The target was a phasin family protein from Geminicoccus, and the sequence used may represent a single domain of it. The binding site lay on its helices, where nonpolar side chains were interspersed with polar ones able to form hydrogen bonds.

Target sequence: MDGSNQLLTWWHAWLRLPLTLSAESLRFASRRCTAHADNMAALATCTSVREAAELQSAFTQRMLADYRDEAELLMREASEAVPSSRAA

Starting design, a minibinder of 63 residues: SRKARELAELFVALEANLIKAEGIVQRTKREGPTDDLDRQLEETLITIIRLYERARTVAASPD

Structure prediction before any mutation:
């Protein structure tokens, strides 16, 4: 790697990537807060323990999917910022 | 901020209990309901509700 390309790589990895990851982390946190607000509203409409259990199961499945999607997005963002040894 | 930190901790606890409740639901589907599984699920759901009540109180409180 020549020195000028290494500096551009460092700039991207150390300044742009942290800002991109921080912005995405804030957006994800906002989505988690909204999801919990929606879950509270759904629980307020339940009339039985069985209904509540079913709604919490569905919410948990969506929650796990959201975490999986976020992990994939973050891995994609990190991959694009730094050429990875994973190509080996 | 202390308020933001407490809410984050409550959300972590909520999500842990949601995963626990899902585990109980899946065991009940595989093994059939038992009094013990039903009691564990009810206790976990009550904990989730209490954590949401706490989060609501913290969100509404002044610093």
């Amino acid at each position: 790697m020549d020195g000028s390309n290494q500096l551009l790589t460092w700039w991207h990895a150390w300044l742009r990537l942290p800002l991109t990851l921080s912005a995405e982390s804030l957006r994800f946190a906002s989505r988690r807060c909204t999801a919990h607000a929606d879950n509270m509203a759904a629980l307020a409409t339940c009339t039985s323990v069985r209904e509540a259990a079913e709604l919490q199961s569905a919410f948990t499945q969506r929650m796990l999917a959201d975490y999986r999607d976020e992990a994939e997005l973050l891995m994609r963002e990190a991959s694009e910022a730094v050429p990875s040894s994973r190509a080996a | 901020s202390r308020k933001a930190r407490e809410l984050a901790e409550l959300f972590v606890a909520l999500e842990a209990n949601l995963i626990k409740a899902e585990g109980i639901v899946q065991r009940t589907k595989r093994e059939g309901p038992t009094d013990d599984l039903d009691r564990q699920l009810e206790e976990t759901l009550i904990t989730i509700i209490r954590l949401y009540e706490r989060a609501r109180t913290v969100a509404a409180s002044p610093d």

All structures and binding effects described here were predicted by computation, and none is an experimental result. Each mutant was compared with the parent, meaning the best design up to that point. Residues belong to the binder unless identified as the target's.

L18→M, in helix 1, was predicted to be deleterious. Leucine had rested against target Q56, F59 and M63, with a backbone hydrogen bond to target T60, whereas the mutant could not be placed reliably on the target. Methionine is also nonpolar, but its flexible, unbranched chain may have filled this space less well. The parent was retained.

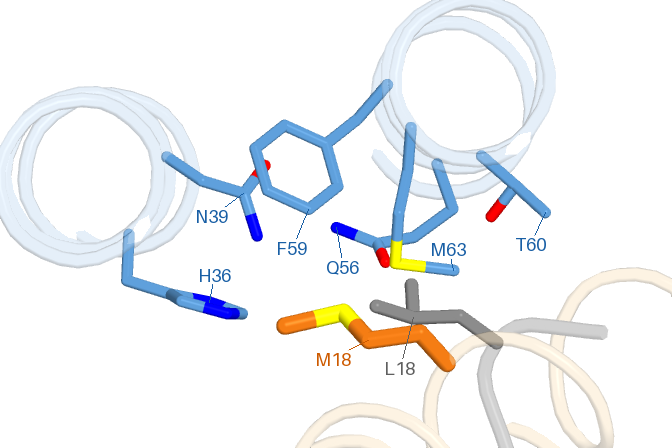
L18→M near target H36, Q56, F59, T60 and M63, with the old side chain in gray, the new one in orange and target residues in blue. Only one of the repeated predictions is pictured each time, with dashes for its possible hydrogen bonds; the description keeps to bonds found in a majority of the models.

In helix 2, L45→A was predicted to be strongly damaging. L45 had lain against target A53 and Q56, and with alanine no dependable binding arrangement emerged. A lone methyl group probably could not cover the same surface, and leucine stayed.

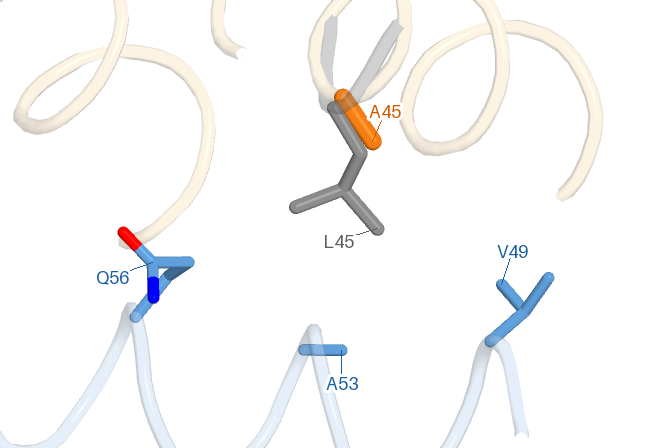
L45→A, laid onto the parent's pose, beside target V49, A53 and Q56.

I19→K was predicted to be very harmful and was discarded. This helix 1 isoleucine had met the target's nonpolar M63 and L64, and the mutant's position on the target was uncertain. A likely reason is that lysine would have to shed water from its charge against side chains that offer nothing in compensation.

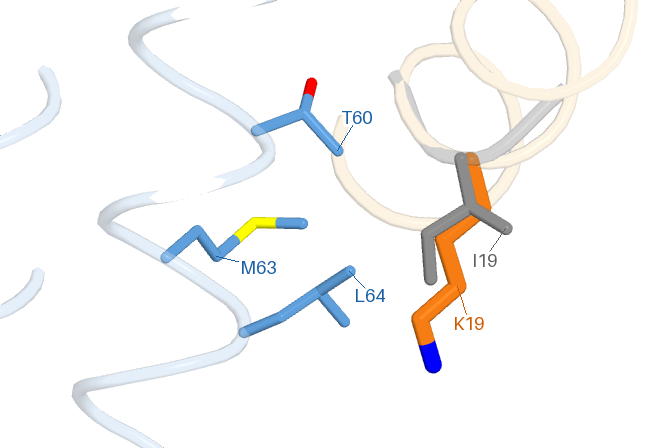
I19→K, superimposed on the parent's pose, with target T60, M63 and L64.

The helix 1 mutation E15→Y was predicted to be highly deleterious. Glutamate had formed hydrogen bonds to target H36 and Y67 while lying against both and against target M63. Tyrosine yielded no convincing complex, perhaps because a bulky ring could not reproduce the bonding geometry of a carboxylate. E15 was kept.

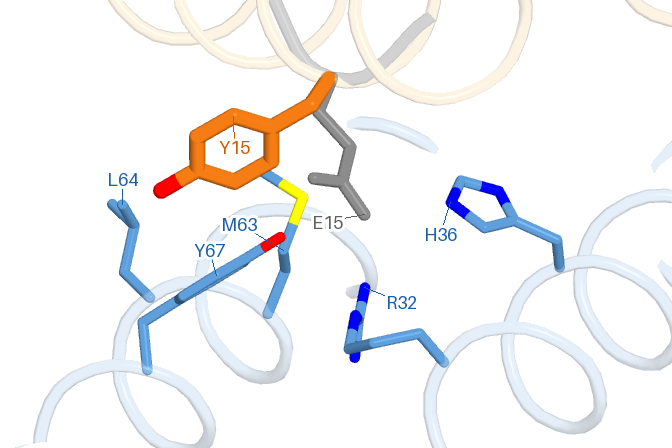
E15→Y, overlaid on the parent's pose, among target R32, H36, M63 and Y67.

E22→L, farther along helix 1, was predicted to be beneficial. Glutamate had hydrogen-bonded to target S57 and Q61 and touched target S57 and T60. Leucine gave up the bonds but nestled against all three residues. Meanwhile, L18 gained packing against target T60, and F11 lost touch with target C33. Hydrogen bonds exposed to water often contribute little, so covering this surface with a nonpolar side chain may have been worth more. The mutant became the parent.

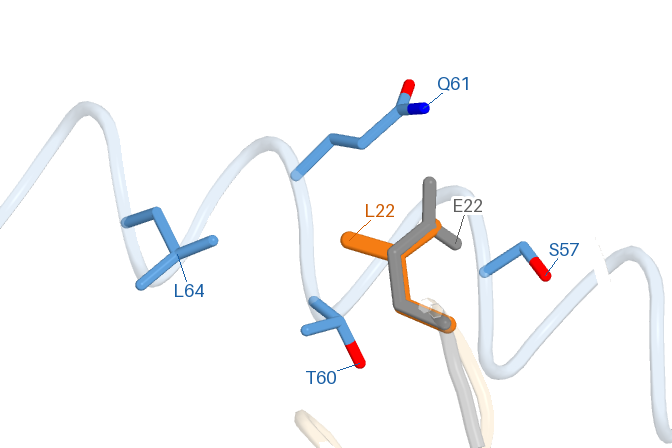
E22→L beside target S57, T60, Q61 and L64.

I46→T was predicted to be neutral. Neither side chain made a persistent contact with the target from this helix 2 position, which plausibly explains why a smaller, more polar residue mattered so little. The mutation was not carried forward.

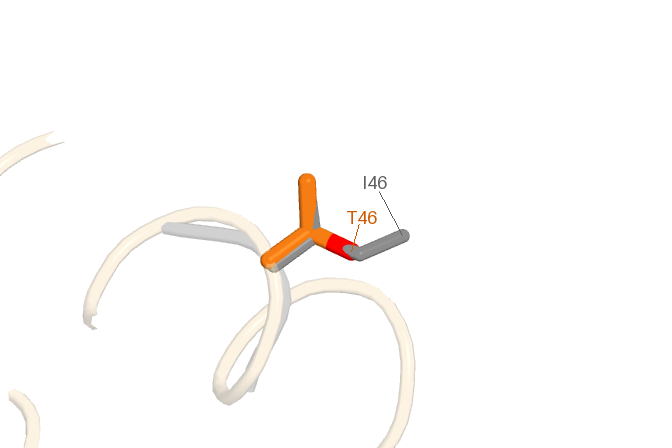
I46→T, with no target residue near enough to be drawn.

L45→Y was predicted to be severely damaging, and the parent stood. Where leucine had fitted against target A53 and Q56, tyrosine left the binder without a well-defined placement. Since alanine had also fared badly, the position seemed to need a particular size and shape, which the rigid ring probably exceeded.

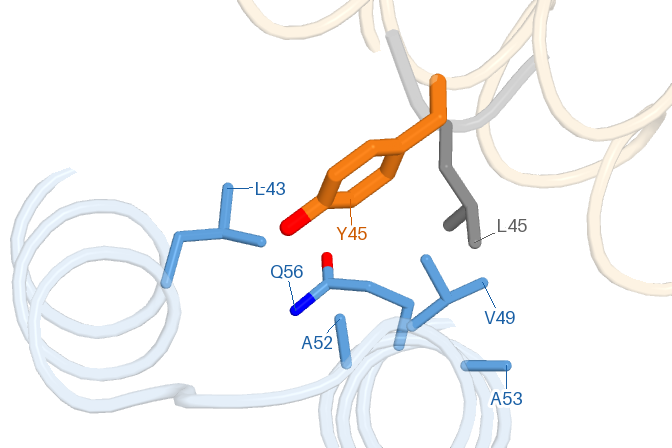
L45→Y with target L43, V49, A52, A53 and Q56.

E15→Y, now made in the parent carrying L22, was again predicted to be highly deleterious and was rejected. No reliable complex replaced the one in which glutamate bonded to target H36 and Y67. The change at position 22 had apparently not relaxed the requirement at position 15.

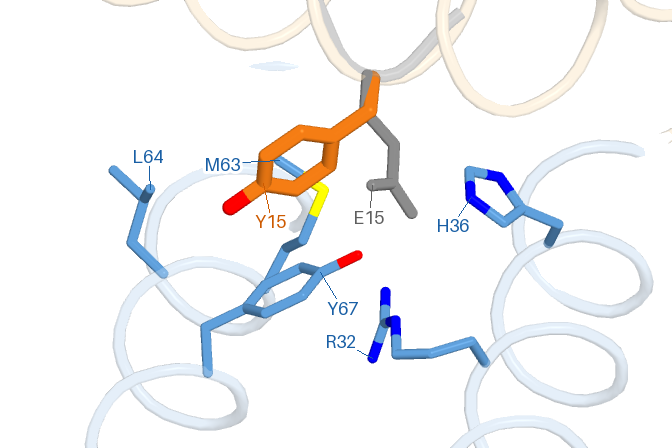
E15→Y, laid onto the pose of the L22 parent, near target R32, H36, M63 and Y67.

L45→N was predicted to be very harmful. Leucine had supplied nonpolar contact around target A53 and Q56, and the asparagine mutant could not be positioned with confidence. The two residues are broadly similar in size, so the polarity of the amide was the likelier problem. Leucine was retained.

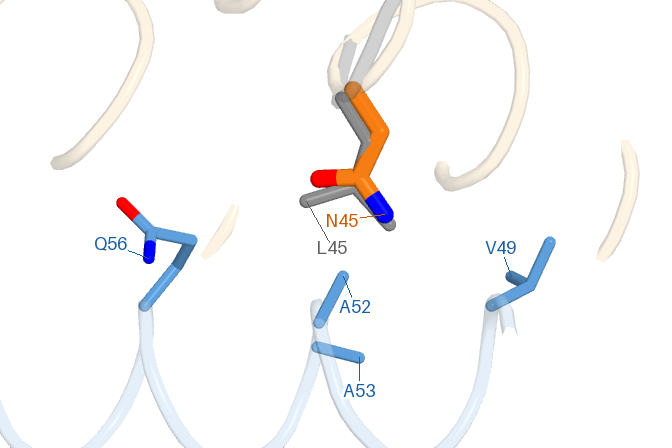
L45→N, superimposed on the parent's pose, with target V49, A52, A53 and Q56.

In helix 1, A21→L was predicted to be advantageous. Alanine had made no lasting contact, whereas leucine reached target Q56. V25 also came against target S57, although L45 lost its contact with target Q56. The longer side chain probably extended the interface into space that alanine had left empty. This mutant, carrying A21→L + E22→L, became the parent.

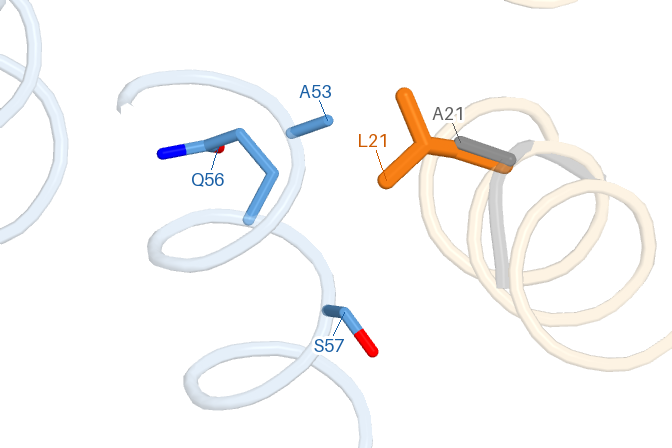
A21→L beside target A53, Q56 and S57.

F11→I was predicted to be helpful and joined the two earlier mutations in the parent. The phenylalanine, in helix 1, had leaned on target H36, while isoleucine only grazed target C33 and H36. These lighter contacts did not explain the gain, although the result suggested that an aromatic ring was unnecessary here.

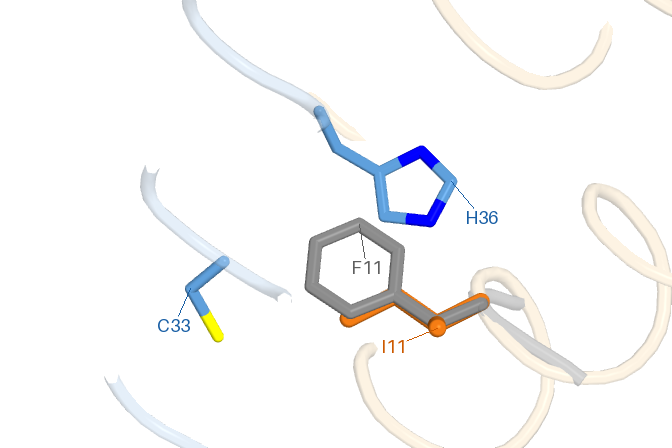
F11→I next to target C33 and H36.

The helix 2 mutation Y52→D was predicted to be strongly deleterious. Tyrosine had hydrogen-bonded to target H36 and N39 and spread across both, along with target M40 and L43. Aspartate touched only target M40, and L21 lost a contact that it made with target S57 in the parent. The short, charged side chain presumably could neither reach the polar partners nor cover the nonpolar ones. Y52 stayed.

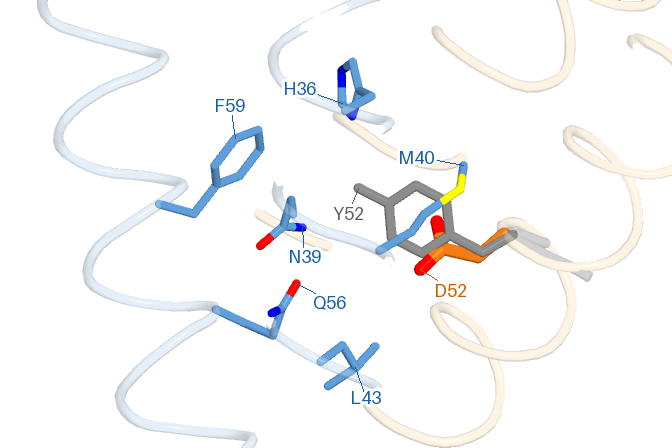
Y52→D among target H36, N39, M40 and L43.

L21→T was predicted to be harmful and was not adopted. Leucine had sat against target Q56 and S57, but threonine merely brushed target A53 and Q56. Elsewhere, V25 gained target A53, and L45 exchanged target V49 for target A53 and Q56. Like the original alanine, threonine was probably too short, and the rearranged contacts apparently did not make up the difference.

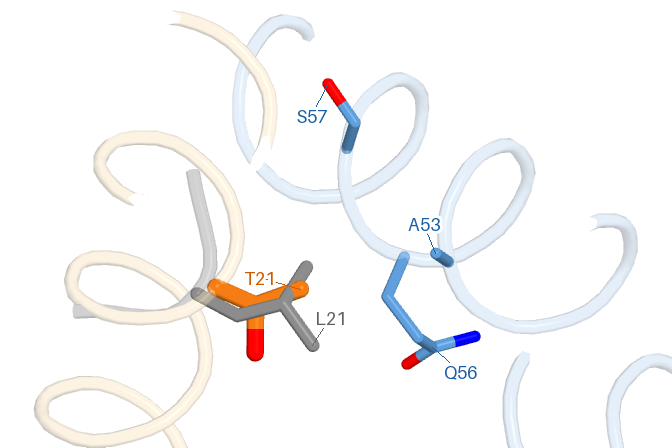
L21→T with target A53, Q56 and S57.

L45→F was predicted to be severely damaging. In this parent, leucine contacted target V49 and A52. Phenylalanine kept target A52 but met target L43 in place of V49, and L21 parted from target S57. Because phenylalanine lacks tyrosine's hydroxyl and still fared badly, ring bulk was the likely difficulty for both. The parent was unchanged.

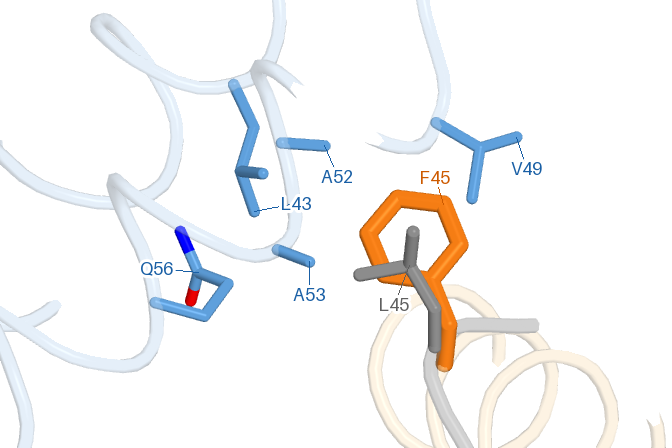
L45→F near target L43, V49, A52, A53 and Q56.

Y52→I was predicted to be very harmful and was set aside. Of tyrosine's partners, isoleucine retained only target M40, forfeiting the hydrogen bonds to target H36 and N39. L14 gained a contact with target H36, while L21 lost target S57. Both a charged and a nonpolar replacement had now done poorly, suggesting that tyrosine's reach, ring and hydroxyl mattered, though these mutants did not separate their contributions.

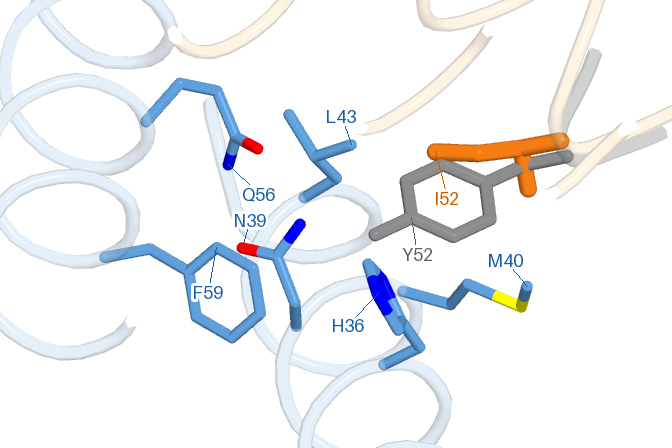
Y52→I beside target H36, N39, M40 and L43.

L45→T was predicted to be deleterious. Threonine preserved the contacts with target V49 and A52, and E42 also reached target V49, but L21 no longer touched target S57. Threonine's methyl group may have supplied part of leucine's nonpolar surface, limiting the penalty without removing it. The parent kept leucine.

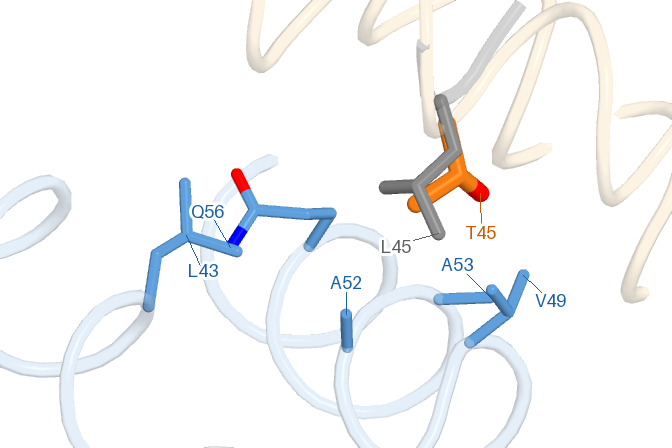
L45→T among target L43, V49, A52, A53 and Q56.

L45→M was predicted to be damaging, though less so than the aromatic replacements. Methionine held on to target A52 and reached target A53 and Q56, but it let go of target V49, and L21 lost target S57. Similar size and nonpolar character seemed to substitute only partly for leucine's branched shape, and the mutation was dropped.

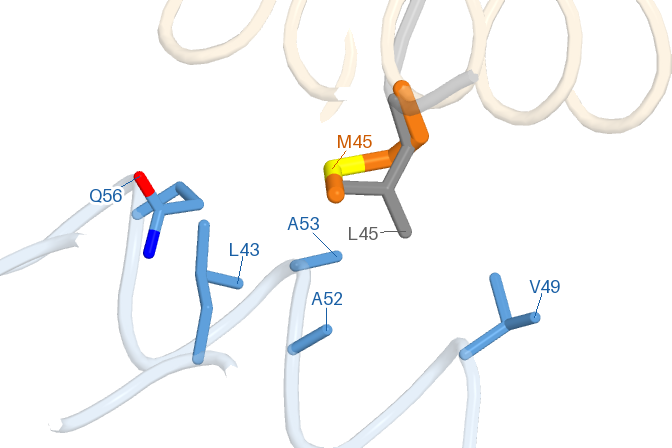
L45→M with target L43, V49, A52, A53 and Q56.

The best design carried F11→I + A21→L + E22→L. Together these mutations were predicted to be strongly beneficial relative to the starting design, and the interface was modelled with confidence.

Final sequence: SRKARELAELIVALEANLIKLLGIVQRTKREGPTDDLDRQLEETLITIIRLYERARTVAASPD

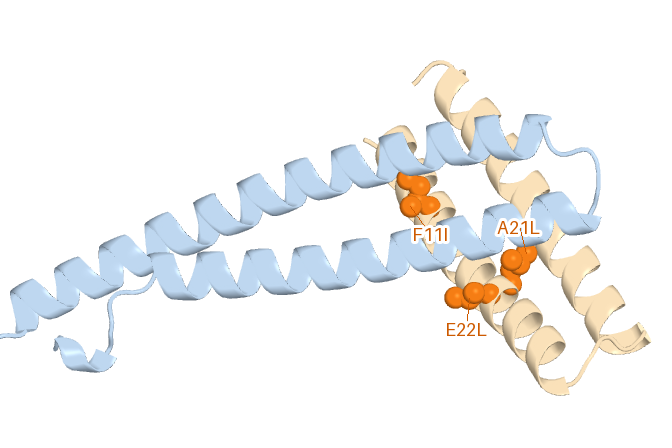
The whole final complex, with the target in pale blue, the binder in pale orange and the side chains of F11→I + A21→L + E22→L as orange spheres.

For this target, the predictions favored two polar anchors set among aliphatic side chains. E15 hydrogen-bonded to target H36 and Y67 and, in the final complex, formed a salt bridge with target R32. Y52 bonded to target H36 and N39 while covering target M40 and L43.

Around these anchors, the predictions favored branched nonpolar residues: L18 against target Q56, F59 and T60, I19 against target M63 and L64, and L45 against target V49 and A52. Leucine was also preferred at positions 21 and 22, even though the target residues there, Q56, S57, T60 and Q61, are polar. Isoleucine was preferred to phenylalanine at position 11, for unclear reasons. V25, L41 and I49 added contacts with target S57, A53 and L43, respectively, but were never varied.

The predictions argued against tyrosine at position 15, methionine at 18, lysine at 19, short side chains at 21, and aspartate or isoleucine at 52. At position 45, every replacement tried was predicted to weaken binding, most of all the tiny alanine, the polar asparagine and the bulky aromatic residues.